Scientist: The target is a DNA-binding protein from Bacillales.

Target sequence: MEYEVVYMKADYEPWWMFEDWEKMVQVRKHFETAEEAKGYLGELKNEFSAKYNYAEERNDCFFAYWSDCERMFCEGCDEDLQIFHGIISLVNGKPASITLINNSNI

Starting nanobody, numbered straight along its chain: QVKLEESGGGLVQAGGSLRLSCAASGRTFSLDIMGWFRQTPGKERELVAAIDLSDGDTHYADSVKGRFTISRDNAKSTVYLQMNSLKPEDTAVYYCAAKEDYDTFTYWGPGTQVTVSS

Computed backbone of the complex, before any changes:
Amino acid sequence: MEYEVVYMKADYEPWWMFEDWEKMVQVRKHFETAEEAKGYLGELKNEFSAKYNYAEERNDCFFAYWSDCERMFCEGCDEDLQIFHGIISLVNGKPASITLINNSNI
Amino acid sequence: QVKLEESGGGLVQAGGSLRLSCAASGRTFSLDIMGWFRQTPGKERELVAAIDLSDGDTHYADSVKGRFTISRDNAKSTVYLQMNSLKPEDTAVYYCAAKEDYDTFTYWGPGTQVTVSS
Repeated sequence: MEYEVVYMKADYEPWWMFEDWEKMVQVRKHFETAEEAKGYLGELKNEFSAKYNYAEERNDCFFAYWSDCERMFCEGCDEDLQIFHGIISLVNGKPASITLINNSNI
Repeated sequence: QVKLEESGGGLVQAGGSLRLSCAASGRTFSLDIMGWFRQTPGKERELVAAIDLSDGDTHYADSVKGRFTISRDNAKSTVYLQMNSLKPEDTAVYYCAAKEDYDTFTYWGPGTQVTVSS
């Protein structure tokens, strides 16, 4: 089993997973065990919860954090874009919950 | 399996409007997100608009915000793209796409040509 935790920064939440999502990745970490991946995911979620005003999650594997004042000015389109700090957990390269694995397999 | 089929493409003058439809058939109740992508020759396919079928949330590419509207009819498994104030730069093949389990987009239609003349 390969476990990954990804941090991405984009103008959309991570659960959209548009075709360019891998270009938005800032950090991608690989783990051999679910316990290590869960530990790192927990650290990121704690850090981001302290940094950003809003959070939303989907399917226990997509986590979005943002603050209204953090925006990216698009000079080409002359607009302010909402920035989202996204976390994805993956198992064997696919989005999946790593916390539910502990409930089933241990 | 899910099958997607686009309709409504064609030729239109700049400033005009078109409405694209995407009909989904098969095991459509498992779909999470549907969207529209477009591609011009020699370029990567790019997002145009997407809609989350569970809550109706939408996302638009910056280049189409305020001009294009994505909408849905979940009872018929149909998604629409209303394209207003069309520009020659909007000329492309438009693809309907869908995904399930919040994975990557795995279902794609054959595409429909939209041509905007100046």

Structures and outcomes here are all computed, not measured, so whether a substitution strengthens, weakens or keeps binding is a computational judgement. In the first trial, T104G strips a side chain from the binder's CDR3. Is it correct to say that this variant outperforms the baseline in binding the target?

Colleague: Incorrect; predicted performance is on par, so the starting design stays the baseline. T104 only grazes the target's M17 and W21, and G104 makes no lasting contact. Little was there to lose, which probably explains the small effect.

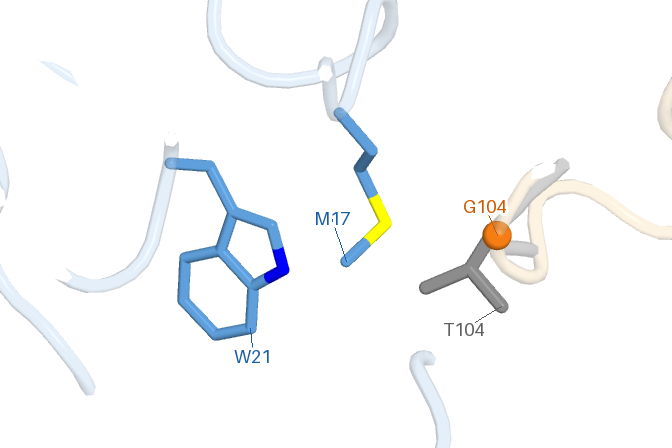
Close-up of T104G, with the old side chain in gray, the new one in orange and the target's M17 and W21 in blue. These views use one predicted model apiece and draw its polar contacts as dashes; some don't hold up in repeat predictions, and the text doesn't count them.

Scientist: The next trial pairs I33V in CDR1 with F105L in CDR3. With both in place, would the binder hold onto the target more firmly?

Colleague: No, far less firmly, by prediction, so neither is kept. In the baseline, I33 lies against the target's W16 and F105 against its F18. For the variant, the modelled complex is too uncertain to read new contacts. Both positions lose some hydrophobic bulk or aromatic surface, a plausible cause, but the pair can't tell us which substitution does the harm.

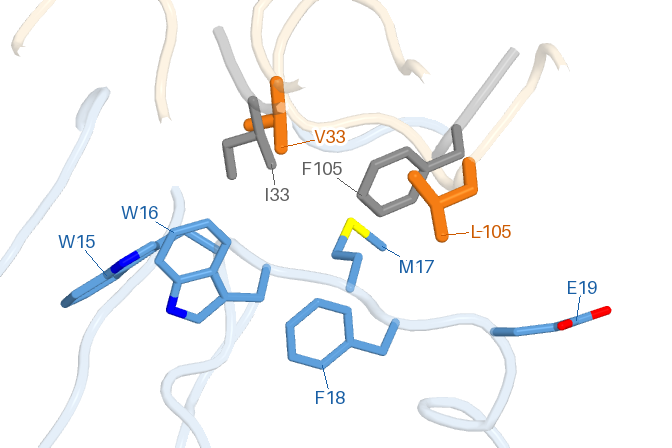
Close-up of I33V and F105L, with the target's W15, W16, M17, F18 and E19.

Scientist: Now Y102R, in CDR3. In which direction does it shift affinity for the target?

Colleague: Upward, and by a large margin, as predicted. R102 is carried forward in the new baseline. Y102 sits against the target's N59 and F62; R102 covers N59, C61 and P95 instead. Nearby, the binder's D101 gains a hydrogen bond to N59, D57 now touches W16, and H59 reaches D11. A long, flexible, polar side chain may suit this mixed patch better than a rigid aromatic ring.

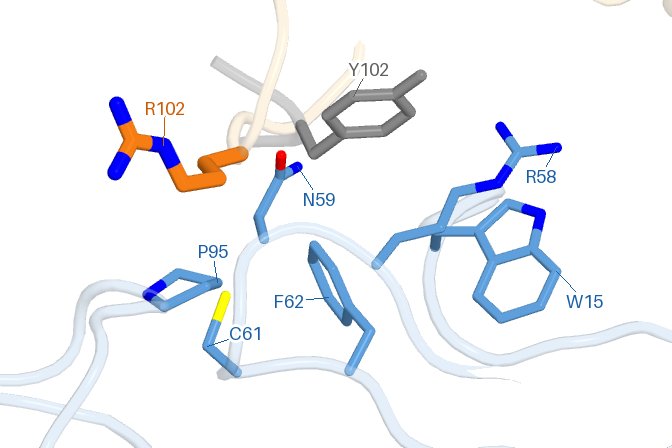
Close-up of Y102R, with the target's W15, R58, N59, C61, F62 and P95.

Scientist: The next trial makes two CDR2 substitutions together, D55W and T58L. Before I put them on the order sheet, do they hurt binding to the target?

Colleague: Yes, predicted binding suffers, and the baseline stands. D55 forms a salt bridge with the target's R58, while W55 has only slight contact with it. Position 58 grazes W16 before and after. The binder's D57 picks up a salt bridge to R58, but H59 loses D11 and K99 loses its packing against W16. Giving up the negative charge at 55 is a likely factor, though the two substitutions aren't separated.

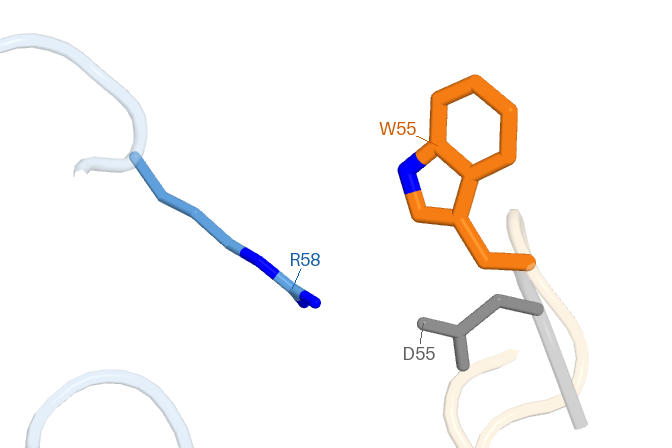
Close-up of D55W, with the target's R58.

Scientist: Take D103E, in CDR3. Is it correct to say that this variant outperforms the baseline?

Colleague: Incorrect; it's predicted to be on par, so D103 stays. D103 has only light contact with the target's M17 and K94, whereas E103 forms a salt bridge with K94. R102 also touches F62. The new bridge brings no predicted gain, perhaps because both side chains already offer K94 a negative charge.

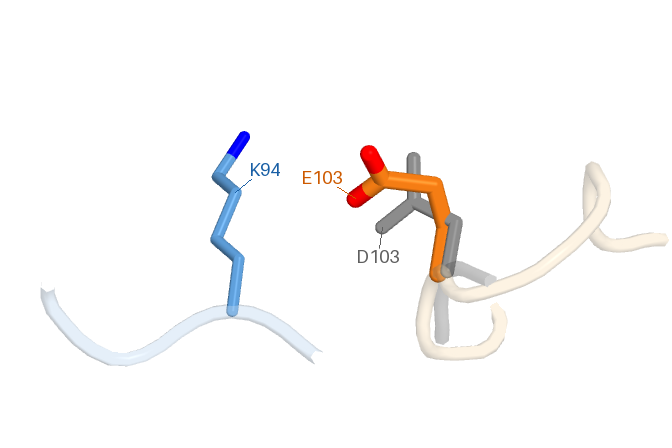
Close-up of D103E, with the target's K94.

Scientist: Next is F105V, on its own this time. Would the binder hold on more firmly with it?

Colleague: No, far less firmly, according to the prediction, and F105 stays. In the baseline, F105 rests against the target's M17 and F18. With V105, the model doesn't settle on a reliable placement, so there are no new contacts to compare. Valine is smaller and not aromatic, so it probably covers that greasy surface poorly.

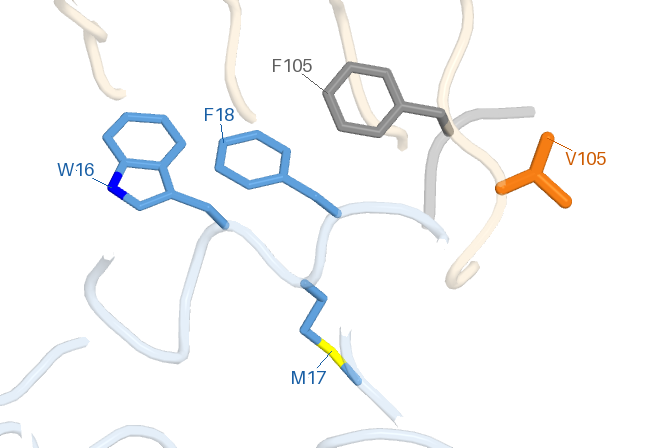
Close-up of F105V, with the target's W16, M17 and F18.

Scientist: Back to position 102, with R102W. Which way does affinity move?

Colleague: Sharply downward, by prediction, so R102 is retained. R102 touches the target's N59, C61 and P95; W102 keeps N59, adds F62 and loses the other two. As with the original tyrosine, a bulky ring seems a poorer match here than a flexible polar chain.

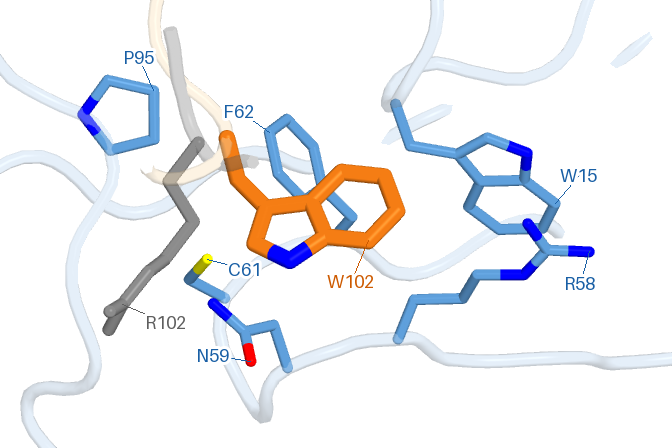
Close-up of R102W, with the target's W15, R58, N59, C61, F62 and P95.

Scientist: Then A50F, in CDR2. Does it hurt binding to the target?

Colleague: Yes, predicted binding drops a lot, and A50 stays. The contacts don't explain this: alanine and phenylalanine both pack against the target's W16 and F18. One inference is that phenylalanine is simply too large for the space.

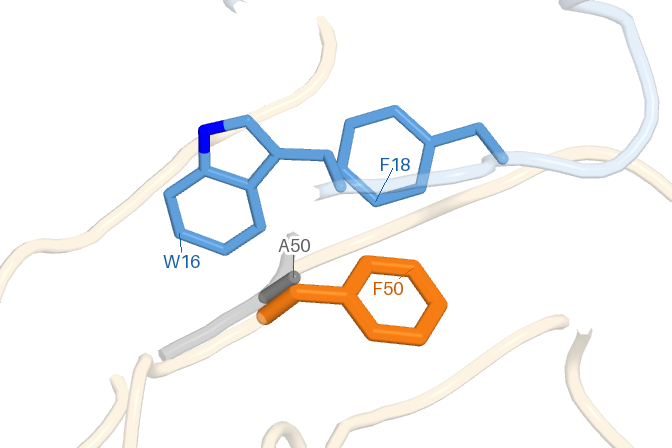
Close-up of A50F, with the target's W16 and F18.

Scientist: What about K99E, in CDR3? Is it correct to say that it outperforms the baseline?

Colleague: Incorrect; it's predicted to be far worse, so K99 is kept. The K99 side chain hydrogen-bonds to the backbone of the target's W15 and also lies against W16 and M17. The E99 complex can't be modelled with confidence. Swapping a long, positive side chain for a shorter, negative one probably costs that anchoring.

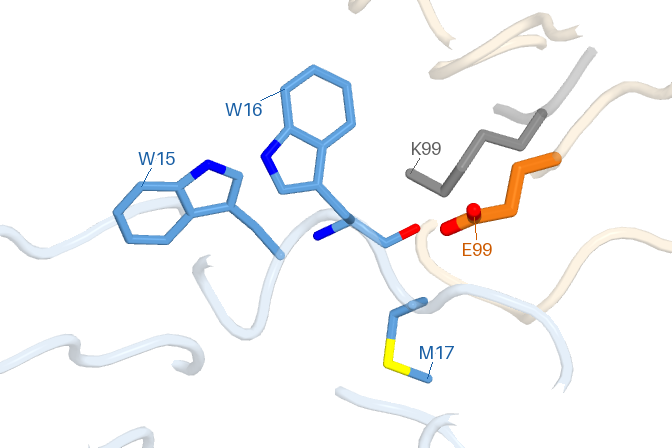
Close-up of K99E, with the target's W15, W16 and M17.

Scientist: Position 103 again, now D103V. Would the binder hold the target more firmly?

Colleague: No, much less firmly in the prediction, so D103 remains. Its baseline contacts with the target's M17 and K94 are slight, and the V103 complex has no dependable placement. Unlike glutamate, valine removes the negative charge near K94, which may be what matters.

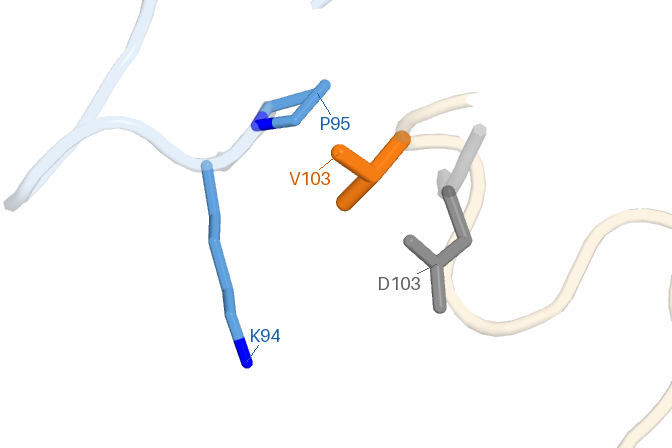
Close-up of D103V, with the target's K94 and P95.

Scientist: And F105G, which takes the side chain away altogether? Predict the direction of the affinity shift.

Colleague: Steeply downward, as computed; F105 stays. The baseline phenylalanine covers the target's M17 and F18. Glycine has no side chain to do that, and the variant's position on the target is too uncertain to describe. Loss of hydrophobic contact is the likely reason.

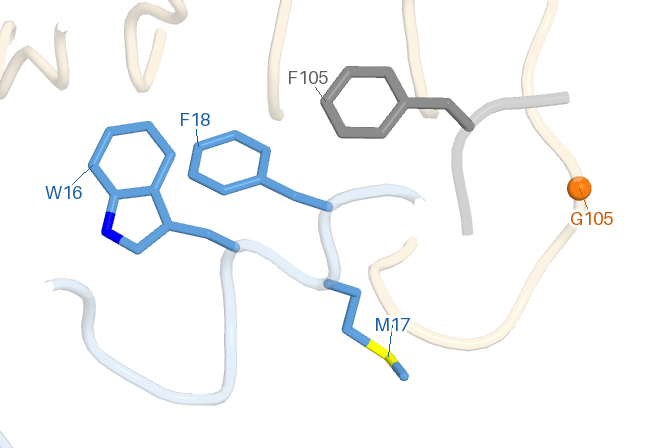
Close-up of F105G, with the variant laid onto the earlier design's pose and the target's W16, M17 and F18.

Scientist: The next trial joins D57R in CDR2 with T104G in CDR3. Do they hurt binding?

Colleague: No, they're predicted to help, and both go into the new baseline alongside R102. D57 touches the target's W16 but sits near E13, a like charge. R57 instead forms salt bridges with E13 and E56, despite having the positive R58 close by. G104 still grazes M17, while D101 loses its hydrogen bond to N59. The charge reversal at 57 is a reasonable explanation, especially as T104G alone looked neutral on the starting design, but D57R hasn't been isolated.

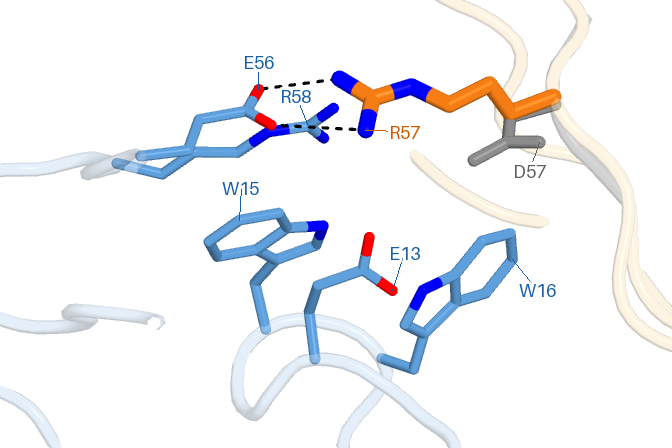
Close-up of D57R, with the target's E13, W15, W16, E56 and R58.

Scientist: Now D101P, in CDR3. Is it correct to say that it outperforms this baseline?

Colleague: Correct; it's predicted to do better, and P101 is carried forward. Its own contacts barely account for that, since both aspartate and proline only brush the target's N59. Nearby, D103 gains a salt bridge with K94. Proline also restricts the backbone, which might steady the loop, but that's an inference.

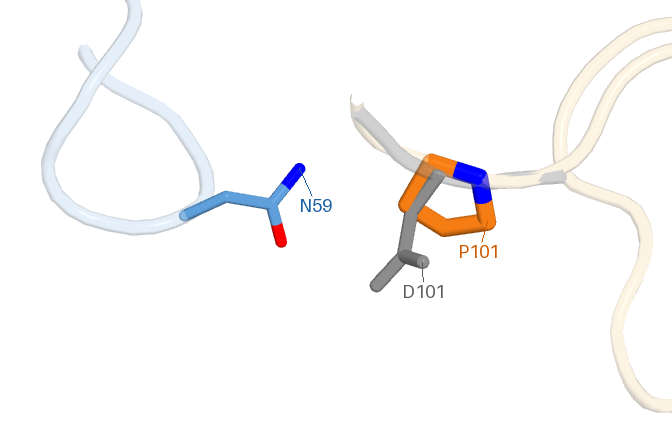
Close-up of D101P, with the target's N59.

Scientist: With glycine now at 104, consider G104L. Would leucine there give a firmer hold?

Colleague: No, about as firm as before, by prediction, so G104 stays. Glycine just grazes the target's M17, while leucine packs against it. The added hydrophobic contact seems to be worth little at this spot.

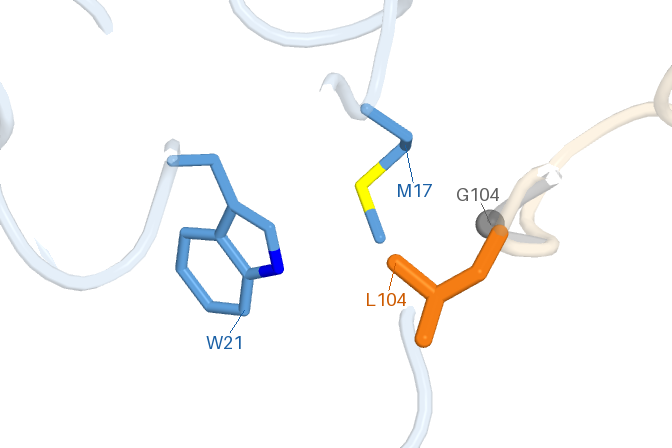
Close-up of G104L, with the target's M17 and W21.

Scientist: S54N, in CDR2: which way does affinity go?

Colleague: Neither way; it's predicted to be essentially unchanged, and S54 is kept. S54 has a slight contact with the target's R58, and N54 has none that lasts. Both are small, polar and uncharged, so a muted effect is unsurprising.

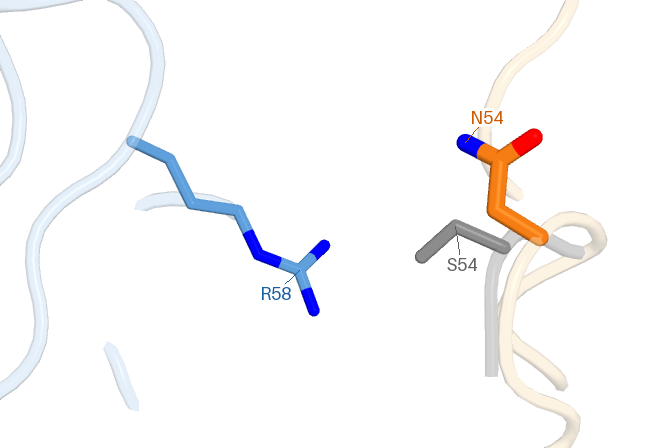
Close-up of S54N, with the target's R58.

Scientist: Position 102 once more, with R102Q. Does it hurt binding?

Colleague: No, it's neutral by prediction, and R102 stays. R102 now touches the target's N59, C61, F62 and P95. Q102 keeps N59 and C61, and its side chain hydrogen-bonds to the backbone of P95. Since uncharged glutamine does as well, a positive charge doesn't seem essential here.

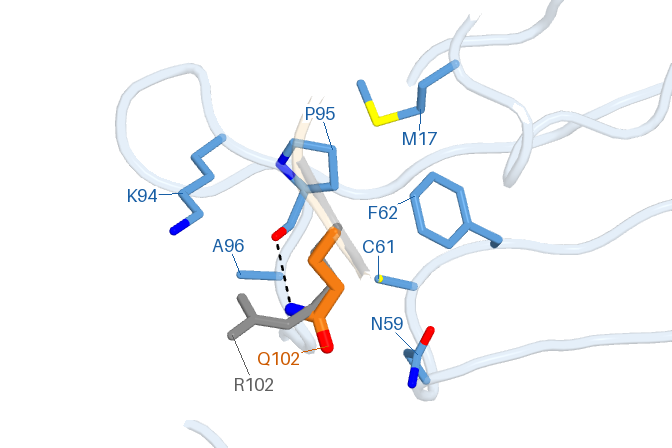
Close-up of R102Q, with the target's M17, N59, C61, F62, K94, P95 and A96.

Scientist: Next, A50F together with R102M. Is it correct to say that this variant outperforms the baseline?

Colleague: Incorrect; it's predicted to be worse, and neither substitution is kept. F50 touches the target's W16 and F18 just as A50 does, and M102 touches the same four residues as R102. The contacts therefore don't explain the drop. A50F also did poorly alone on an earlier baseline, so it may contribute, but the effect of R102M remains unresolved.

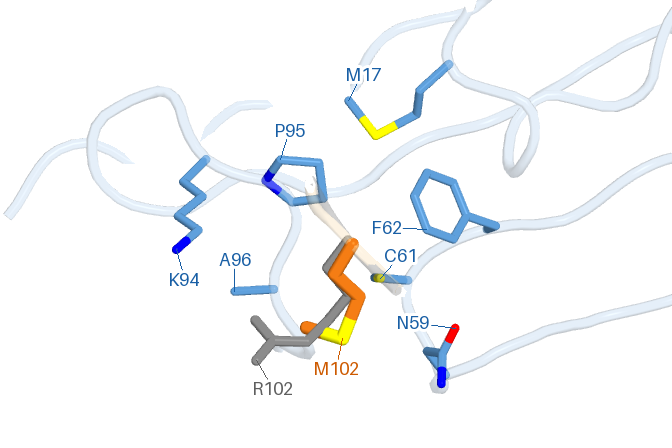
Close-up of R102M, with the target's M17, N59, C61, F62, K94, P95 and A96.

Scientist: So which design comes out best overall?

Colleague: The baseline carrying D57R, D101P, Y102R and T104G. It's predicted to bind far better than the start.

Final nanobody: QVKLEESGGGLVQAGGSLRLSCAASGRTFSLDIMGWFRQTPGKERELVAAIDLSDGRTHYADSVKGRFTISRDNAKSTVYLQMNSLKPEDTAVYYCAAKEPRDGFTYWGPGTQVTVSS

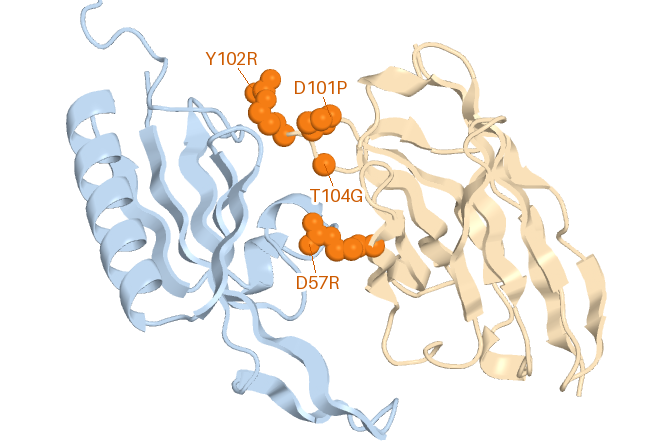
The whole final complex, with the target in pale blue, the binder in pale orange and the side chains that differ from the start as orange spheres.

Scientist: What does this target want from a binder, then?

Colleague: The predictions favor a hydrophobic centre ringed by matched charges. At 105, keep phenylalanine against the target's M17 and F18; valine and glycine each fail there, and leucine fails alongside I33V. Keep 50 small, beside W16 and F18. At 99, keep lysine for the W15 backbone, and avoid a negative charge.

Around that, position 103 wants an acid near K94: aspartate and glutamate are equivalent, valine is poor. Arginine at 57 suits E13 and E56, though its benefit was seen only with T104G. Aspartate at 55 pairs with R58, and its replacement by tryptophan, tested with T58L, looks unfavorable. At 102, choose a long polar side chain, arginine or glutamine, over tyrosine or tryptophan. Proline at 101 is favored for reasons the contacts leave open. Positions 54 and 104 tolerate the changes tried, so they offer little to gain.